How does a nanobody grip a helical surface where glutamates sit right beside hydrophobic side chains? Charged groups need water or polar partners, while greasy ones favor burial, and a binder has to accommodate both. That is the problem this site on a RidA family protein from Mycobacteriales poses. Every structure and binding effect here comes from computation, not from a laboratory measurement.

Target: MSDNTIGSPPKPSGPYSPSVRRGNLVFTAGQCGYRADKTLADGFEAQTELALENLRAALAVSDATLADVVTVNVFLTDPGQFEAMNVIYSEFFGDHQPARTTVTVTLRPGVLFEINAQAVLS

Starting nanobody: QVQLQESGGGLVQAGGSLRLSCAASGGTISRRSMAWFRQAPGKAREFAAGISWDGSITDYEDSVKGRFTISRDNAKNTMYLQMNSLKPEDTAVYYCAATLFNSSRSLSDARDYFYWGKGTQVTVSS

Predicted structure:
Amino acid sequence: MSDNTIGSPPKPSGPYSPSVRRGNLVFTAGQCGYRADKTLADGFEAQTELALENLRAALAVSDATLADVVTVNVFLTDPGQFEAMNVIYSEFFGDHQPARTTVTVTLRPGVLFEINAQAVLS
Amino acid sequence: QVQLQESGGGLVQAGGSLRLSCAASGGTISRRSMAWFRQAPGKAREFAAGISWDGSITDYEDSVKGRFTISRDNAKNTMYLQMNSLKPEDTAVYYCAATLFNSSRSLSDARDYFYWGKGTQVTVSS
């Protein structure tokens, strides 16, 4: 039986936590478009959406929601994907607009999009 | 986050019909392929029917072809499965599923579906 709510983010592939909470501050690890079985979603749009769902799950580990996010860092491998990213991103964040930095970098093999977030709990 | 809710399941006599609905909330289905999967007791979950984001491509498992019709109404954010000429072998929990945006290698591969409903029971008595 499948639940349409992500119960937890994919297990970390290294020595780090999905998110860390200190007081009312929450910091997530970078989230990529990995499925629970550690395979990548096919293509940029699917990886971006899944990375954002994984971000939501990572925040939930520390009792935060997307509405609590104050800043994000976005990492792209192809700057030509900036507008496609914005479409998916805006559907995810809605009217909430945290501070955002977007840079072009090399990521792990096959990874097209990565995002982390910092949140402040009320 | 997209949430999927099935309805329309129940008990029906062989030869009868049911119409299942899958209503989506928390996001749109309009850029997603969608499908129905089913799982009979003690058996693996199997593909029943799938439909592309614009409805132009459909696919059916051979045992339901000609009896089941998948459709979608993107304006109502809902997918449907019309099941006619039901057989006891159609007894299963039916799950609706949706892909991530633009993420489909085929309509029938369960690995392509990220969002899943909780399922609705269909029981066909002989």

Numbering runs sequentially along each chain, with no antibody scheme. Each candidate makes its swaps in the incumbent, the best design so far, and is compared with it.

## Candidate 1

Q: The binder's R31, in CDR1, has no lasting target contact, while F114, in CDR3, rests on the target's L50 and E53. Is R31T with F114L a predicted upgrade?

A: No, a downgrade, and no reliable pose emerges. Leucine may cover the helix less well than a ring, though losing a positive charge near an acidic surface could also matter.

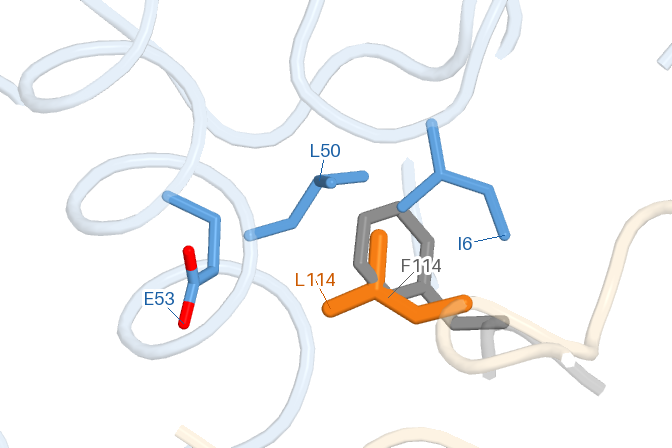
F114L near the target's I6, L50 and E53, with the old side chain gray, the new one orange and target residues blue. These views use one predicted model apiece and draw its polar contacts as dashes; the text follows the consensus of the predictions, so the two can differ.

## Candidate 2

Q: In CDR3, F101 lies against the target's E49 and I88 and hydrogen-bonds through backbone to E49. Y115 packs and hydrogen-bonds with the target's E49 and E53. What happens to predicted binding with F101W and Y115S?

A: It weakens, and the binder's placement becomes uncertain. Tryptophan may crowd its site, and serine is probably too short to replace tyrosine's bonds.

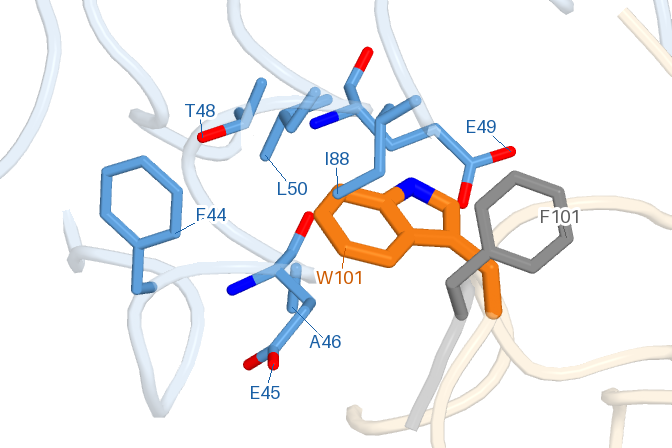
F101W laid onto the earlier pose, near the target's E45, E49 and I88.

## Candidate 3

Q: CDR1's T28 only grazes the target's E91, and Y115 bonds to its E49 and E53. What is the predicted effect of T28S and Y115L on binding?

A: Negative. No dependable pose is found. Leucine's side chain cannot hydrogen-bond, a plausible cause, although T28 changes too.

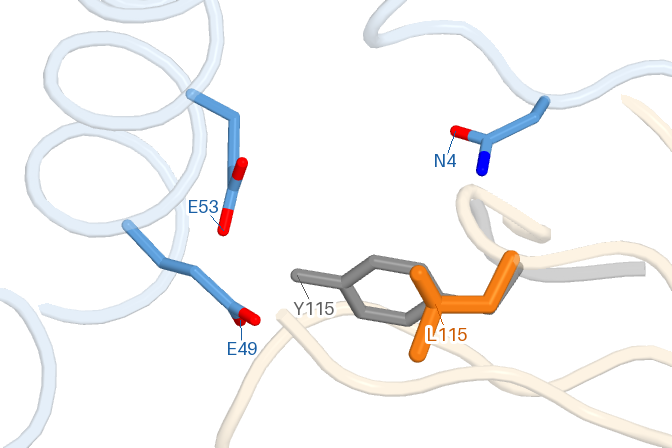
Y115L near the target's N4, E49 and E53.

## Candidate 4

Q: CDR1's G27 has no stable contact, and F101 sits on the target's E49 and I88. Would a G27S, F101R variant be expected to outcompete the incumbent?

A: Yes, by a wide margin, and it becomes the incumbent. S27 hydrogen-bonds to the target's E91. R101 keeps phenylalanine's contacts, adding a salt bridge to E91 and a backbone-to-backbone bond with A46, while the binder's N102 now meets E45. Arginine seems to suit this mixed surface, since its stem packs and its tip pairs with acid. Neither swap can claim the gain alone.

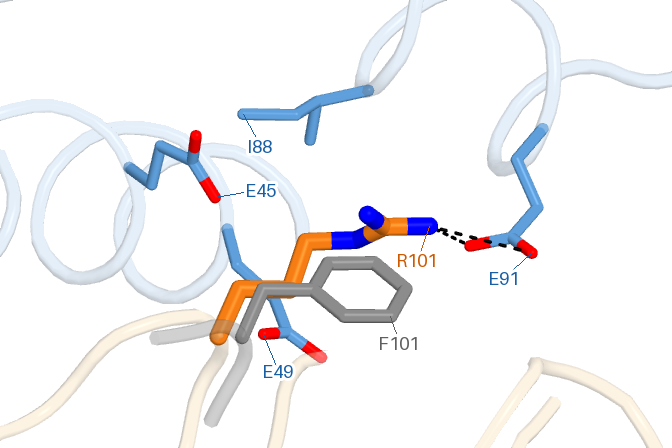
F101R among the target's E45, E49, I88 and E91.

## Candidate 5

Q: CDR1's R32 forms a salt bridge with the target's E49, and F114 covers its L50 and E53. Is R32K with F114Y a predicted upgrade?

A: Yes, an upgrade, and both swaps carry forward. K32 preserves the bridge, and Y114 keeps the ring's packing while also reaching the target's I6. That reach may help, but lysine may contribute too.

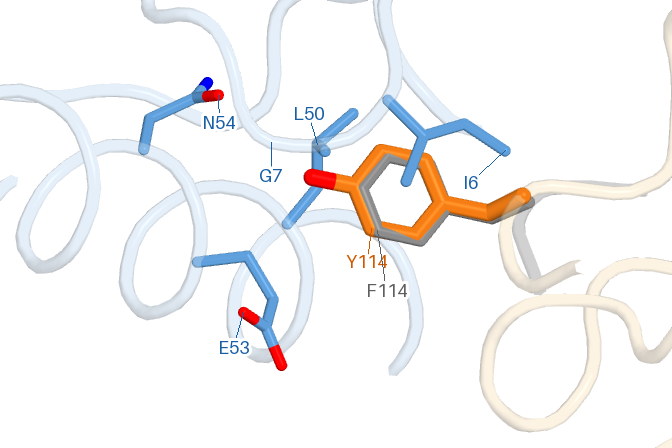
F114Y beside the target's I6, L50 and E53.

## Candidate 6

Q: In CDR3, L100 nestles against the target's A46, E49 and L50, while Y113 makes no regular contact. What happens to predicted binding with L100Q and Y113Q?

A: It gets much weaker, with no trustworthy pose. A polar amide probably suits that largely hydrophobic patch poorly, and Y113 might have supported the loop.

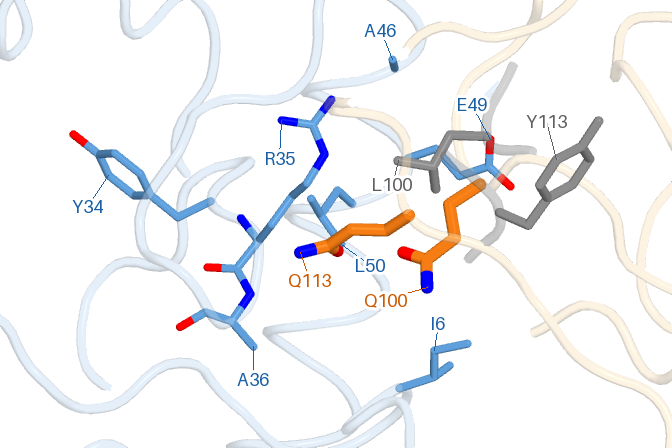
L100Q and Y113Q laid onto the earlier pose, with the target's R35, A46, E49 and L50.

## Candidate 7

Q: L100 occupies that same patch, and its loop neighbor N102 leans on the target's E45. How do L100W and N102L affect predicted binding?

A: Negatively, and strongly so. The pose is left unresolved. Tryptophan may be too bulky for leucine's place, and L102 would put grease beside a charge.

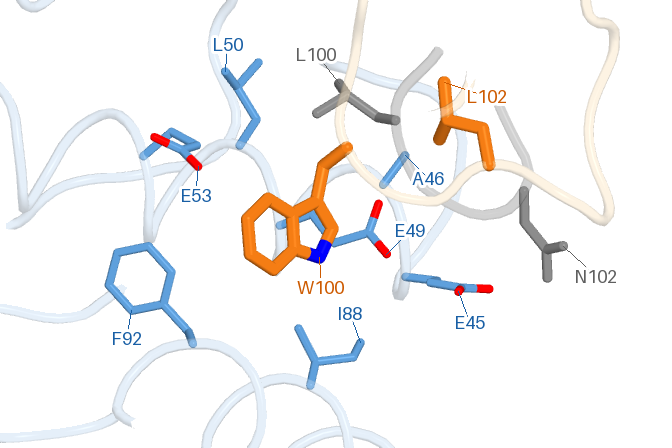
L100W and N102L near the target's E45, A46, E49 and L50.

## Candidate 8

Q: R101 now bridges to the target's E45 as well as E91, and L100 lies on its A46, E49 and L50. Would an L100R, R101F variant be expected to outcompete the incumbent?

A: No, it would plausibly lose badly, and it finds no convincing pose. Arginine moves just one place along, but that likely sacrifices the bridges and pushes a charge onto hydrophobic surface.

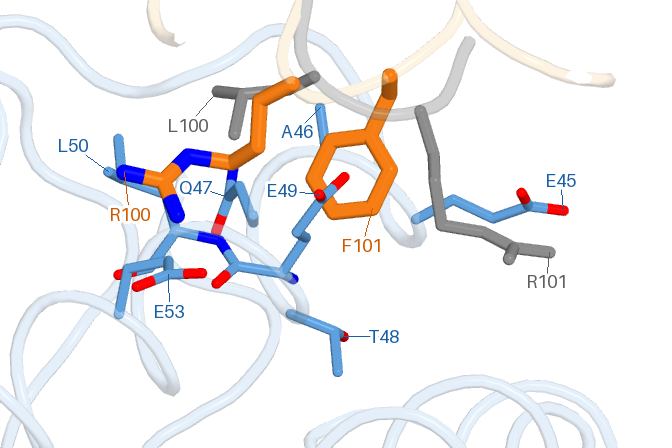
R101F and L100R laid onto the earlier pose, along the target's E45, A46, E49 and L50.

## Candidate 9

Q: CDR3's R105 pairs with the target's D42, and Y114 spreads over its I6, L50 and E53. Is R105Q with Y114N a predicted upgrade?

A: No, a steep downgrade. Q105 merely brushes D42, N114 hardly reaches L50, and the binder's T28 loses a backbone bond to the target's E91. Giving up charge pairing and ring packing together probably explains it.

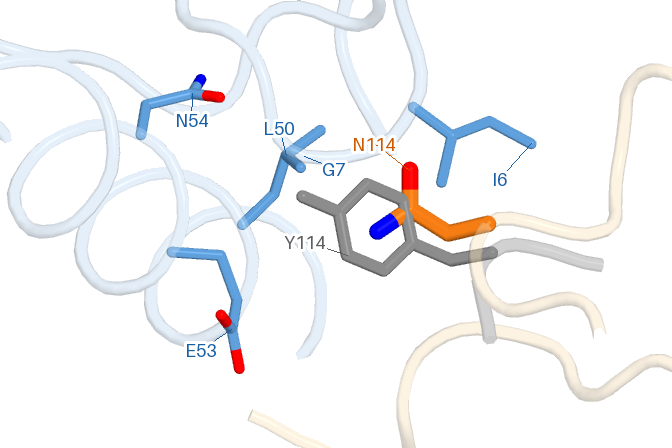
Y114N near the target's I6, L50 and E53.

## Candidate 10

Q: L100 packs against the target's A46, E49 and L50, and R101 links its E45 and E91. What happens to predicted binding with L100K and R101V?

A: It falls sharply, and no pose is credible. Valine cannot form salt bridges, and lysine next door apparently does not compensate.

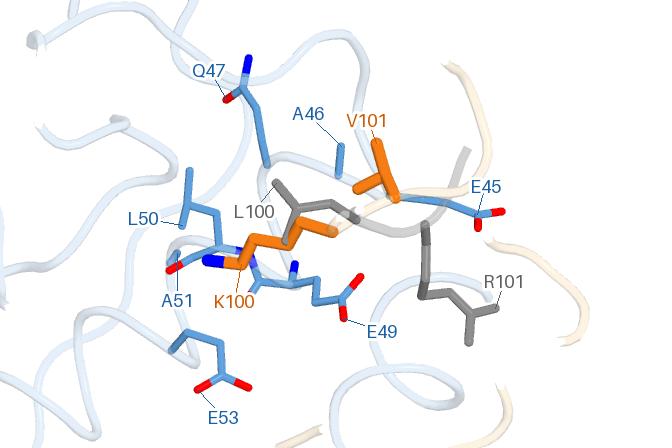
R101V and L100K laid onto the earlier pose, near the target's E45, A46, E49 and L50.

## Candidate 11

Q: CDR2's I57 has no consistent target contact, and N102 rests on the target's E45. What is the predicted effect of I57T and N102G on binding?

A: Positive, so this is the new incumbent. T57 still holds no contact and G102 only skims E45, so contacts do not explain the gain. Glycine might let CDR3 bend more comfortably.

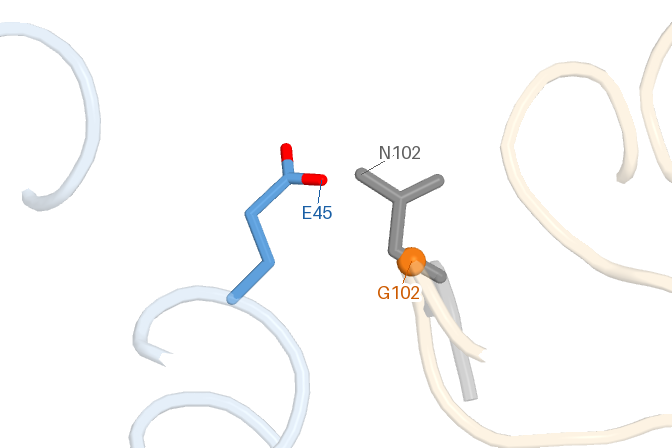
N102G beside the target's E45.

## Candidate 12

Q: Neither A110 nor D112, both in CDR3, stays in touch with the target. Would an A110G, D112E variant be expected to outcompete the incumbent?

A: Plausibly not; they look evenly matched, and the incumbent stays. The new residues engage the target no more than the old, which fits the tie.

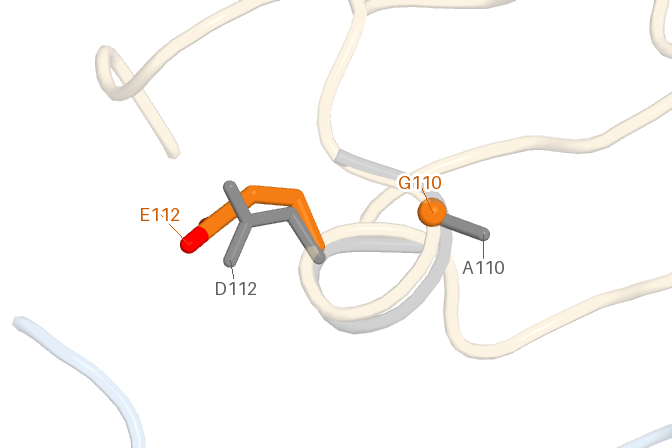
A110G and D112E, with no target residue near enough to draw.

## Candidate 13

Q: CDR1's S33 lacks a lasting contact, while L100 sits on the target's A46, E49 and L50. Is S33A with L100R a predicted upgrade?

A: No, a large downgrade, without a reliable pose. R101 is intact this time, which strengthens the suspicion that position 100 dislikes charge, although S33A may contribute.

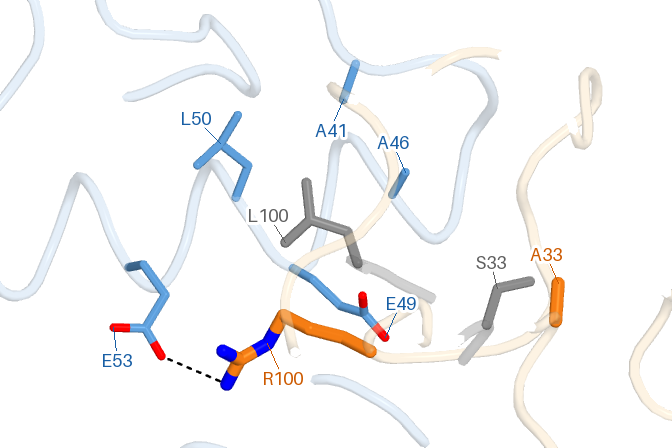
L100R and S33A, with the target's A46, E49, L50 and E53.

## Candidate 14

Q: R105 bridges to the target's D42, and Y115 bonds to its E49 and E53. What happens to predicted binding with R105H and Y115N?

A: It gets far weaker. Neither new residue holds a contact. The binder's Y114 slips off E53 as Q1 moves against it, and S27 trades its bond with E91 for simple packing. The shorter side chains probably cannot reach their acidic partners.

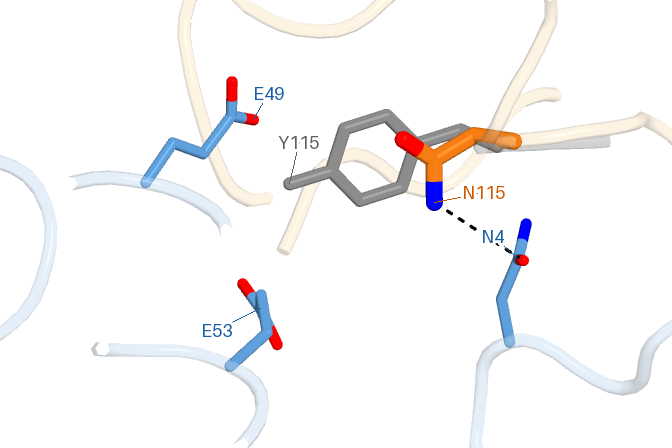
Y115N near the target's N4, E49 and E53.

## Candidate 15

Q: CDR2's W53 and S56 have no regular contact with the target. What is the predicted effect of W53I and S56G on binding?

A: Positive, and both swaps join the incumbent. Neither I53 nor G56 engages the target, so the contacts offer no explanation. An indirect effect on loop shape is possible.

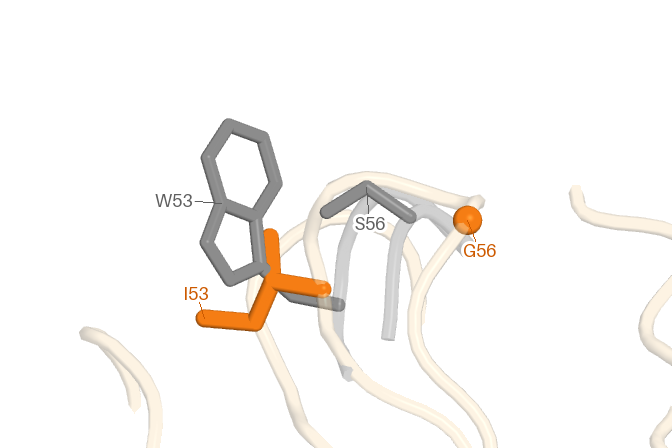
W53I and S56G, with no target residue close enough to show.

## Candidate 16

Q: L100 covers the target's A46, E49 and L50, and Y114 now lies on its L50 and E53. Would an L100V, Y114V variant be expected to outcompete the incumbent?

A: No, plausibly it would lose. V100 keeps leucine's partners, but V114 retains only E53, and the pose shifts. The binder's R101 bridges to E49 instead of E45, and T28 loses its bond to E91. New bridges, from the binder's R111 and D112 to the target's D37 and R35 respectively, apparently cannot offset these losses and the reduced packing.

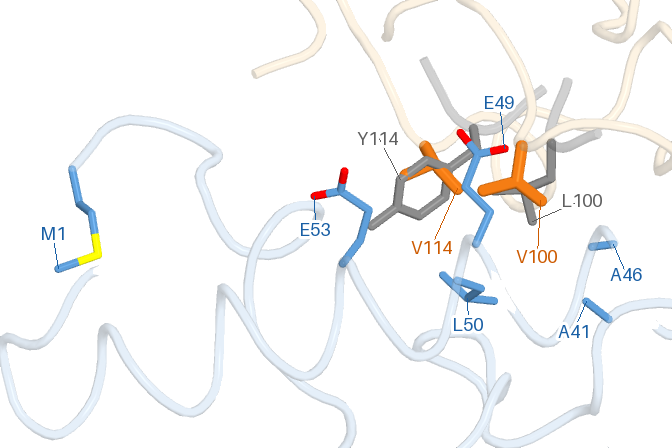
L100V and Y114V against the target's A46, E49, L50 and E53.

## Candidate 17

Q: R101 pairs with the target's E45 and E91, and Y114 rests on its L50 and E53. Is R101E with Y114F a predicted upgrade?

A: No, a severe downgrade, with no settled pose. Phenylalanine served at 114 in earlier designs, so the likelier cause is repulsion from placing a glutamate among glutamates.

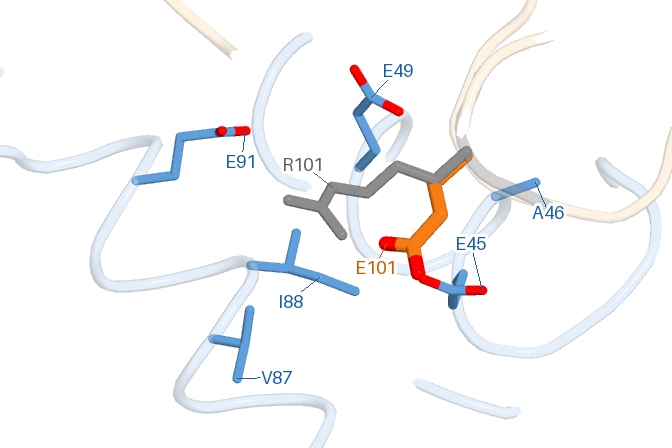
R101E laid onto the earlier pose, among the target's E45, E49, I88 and E91.

## Candidate 18

Q: In CDR1, S27 hydrogen-bonds to the target's E91, and R31 by now forms a salt bridge with its E45. What happens to predicted binding with S27T and R31L?

A: It drops steeply, and the placement is uncertain. Leucine cannot keep the bridge, and threonine's extra methyl may disturb the hydroxyl's fit.

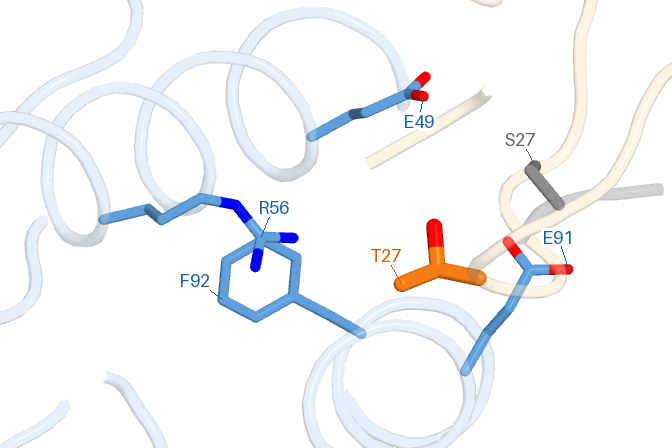
S27T laid onto the earlier pose, near the target's E49, R56, E91 and F92.

## What this target wants

The best design is candidate 15, which carries G27S, R32K, W53I, S56G, I57T, F101R, N102G and F114Y. It has a confidently modelled interface and is predicted to bind far better than the start.

Final nanobody: QVQLQESGGGLVQAGGSLRLSCAASGSTISRKSMAWFRQAPGKAREFAAGISIDGGTTDYEDSVKGRFTISRDNAKNTMYLQMNSLKPEDTAVYYCAATLRGSSRSLSDARDYYYWGKGTQVTVSS

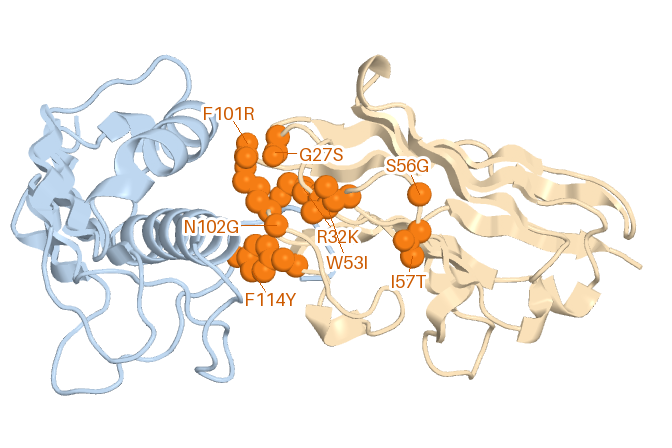
The final complex, with the target pale blue, the binder pale orange and side chains that differ from the start as orange spheres.

The predictions favor positive charges and hydrogen-bond donors facing the target's glutamates. On the binder, that means arginine at 101 for E45 and E91, arginine at 31 for E45, lysine or arginine at 32 for E49, serine at 27 for E91, and tyrosine at 115 for E49 and E53. For packing, they favor leucine at 100 against A46 and L50, and an aromatic ring at 114 over L50 and E53. At the edge, the framework's Q1, Q3 and W116 meet the target's N-terminal residues.

They disfavor polar, charged or very bulky residues at 100, acid at 101, and smaller side chains at 114 or 115. Because every swap came with a partner, each of these preferences is an inference rather than an isolated effect.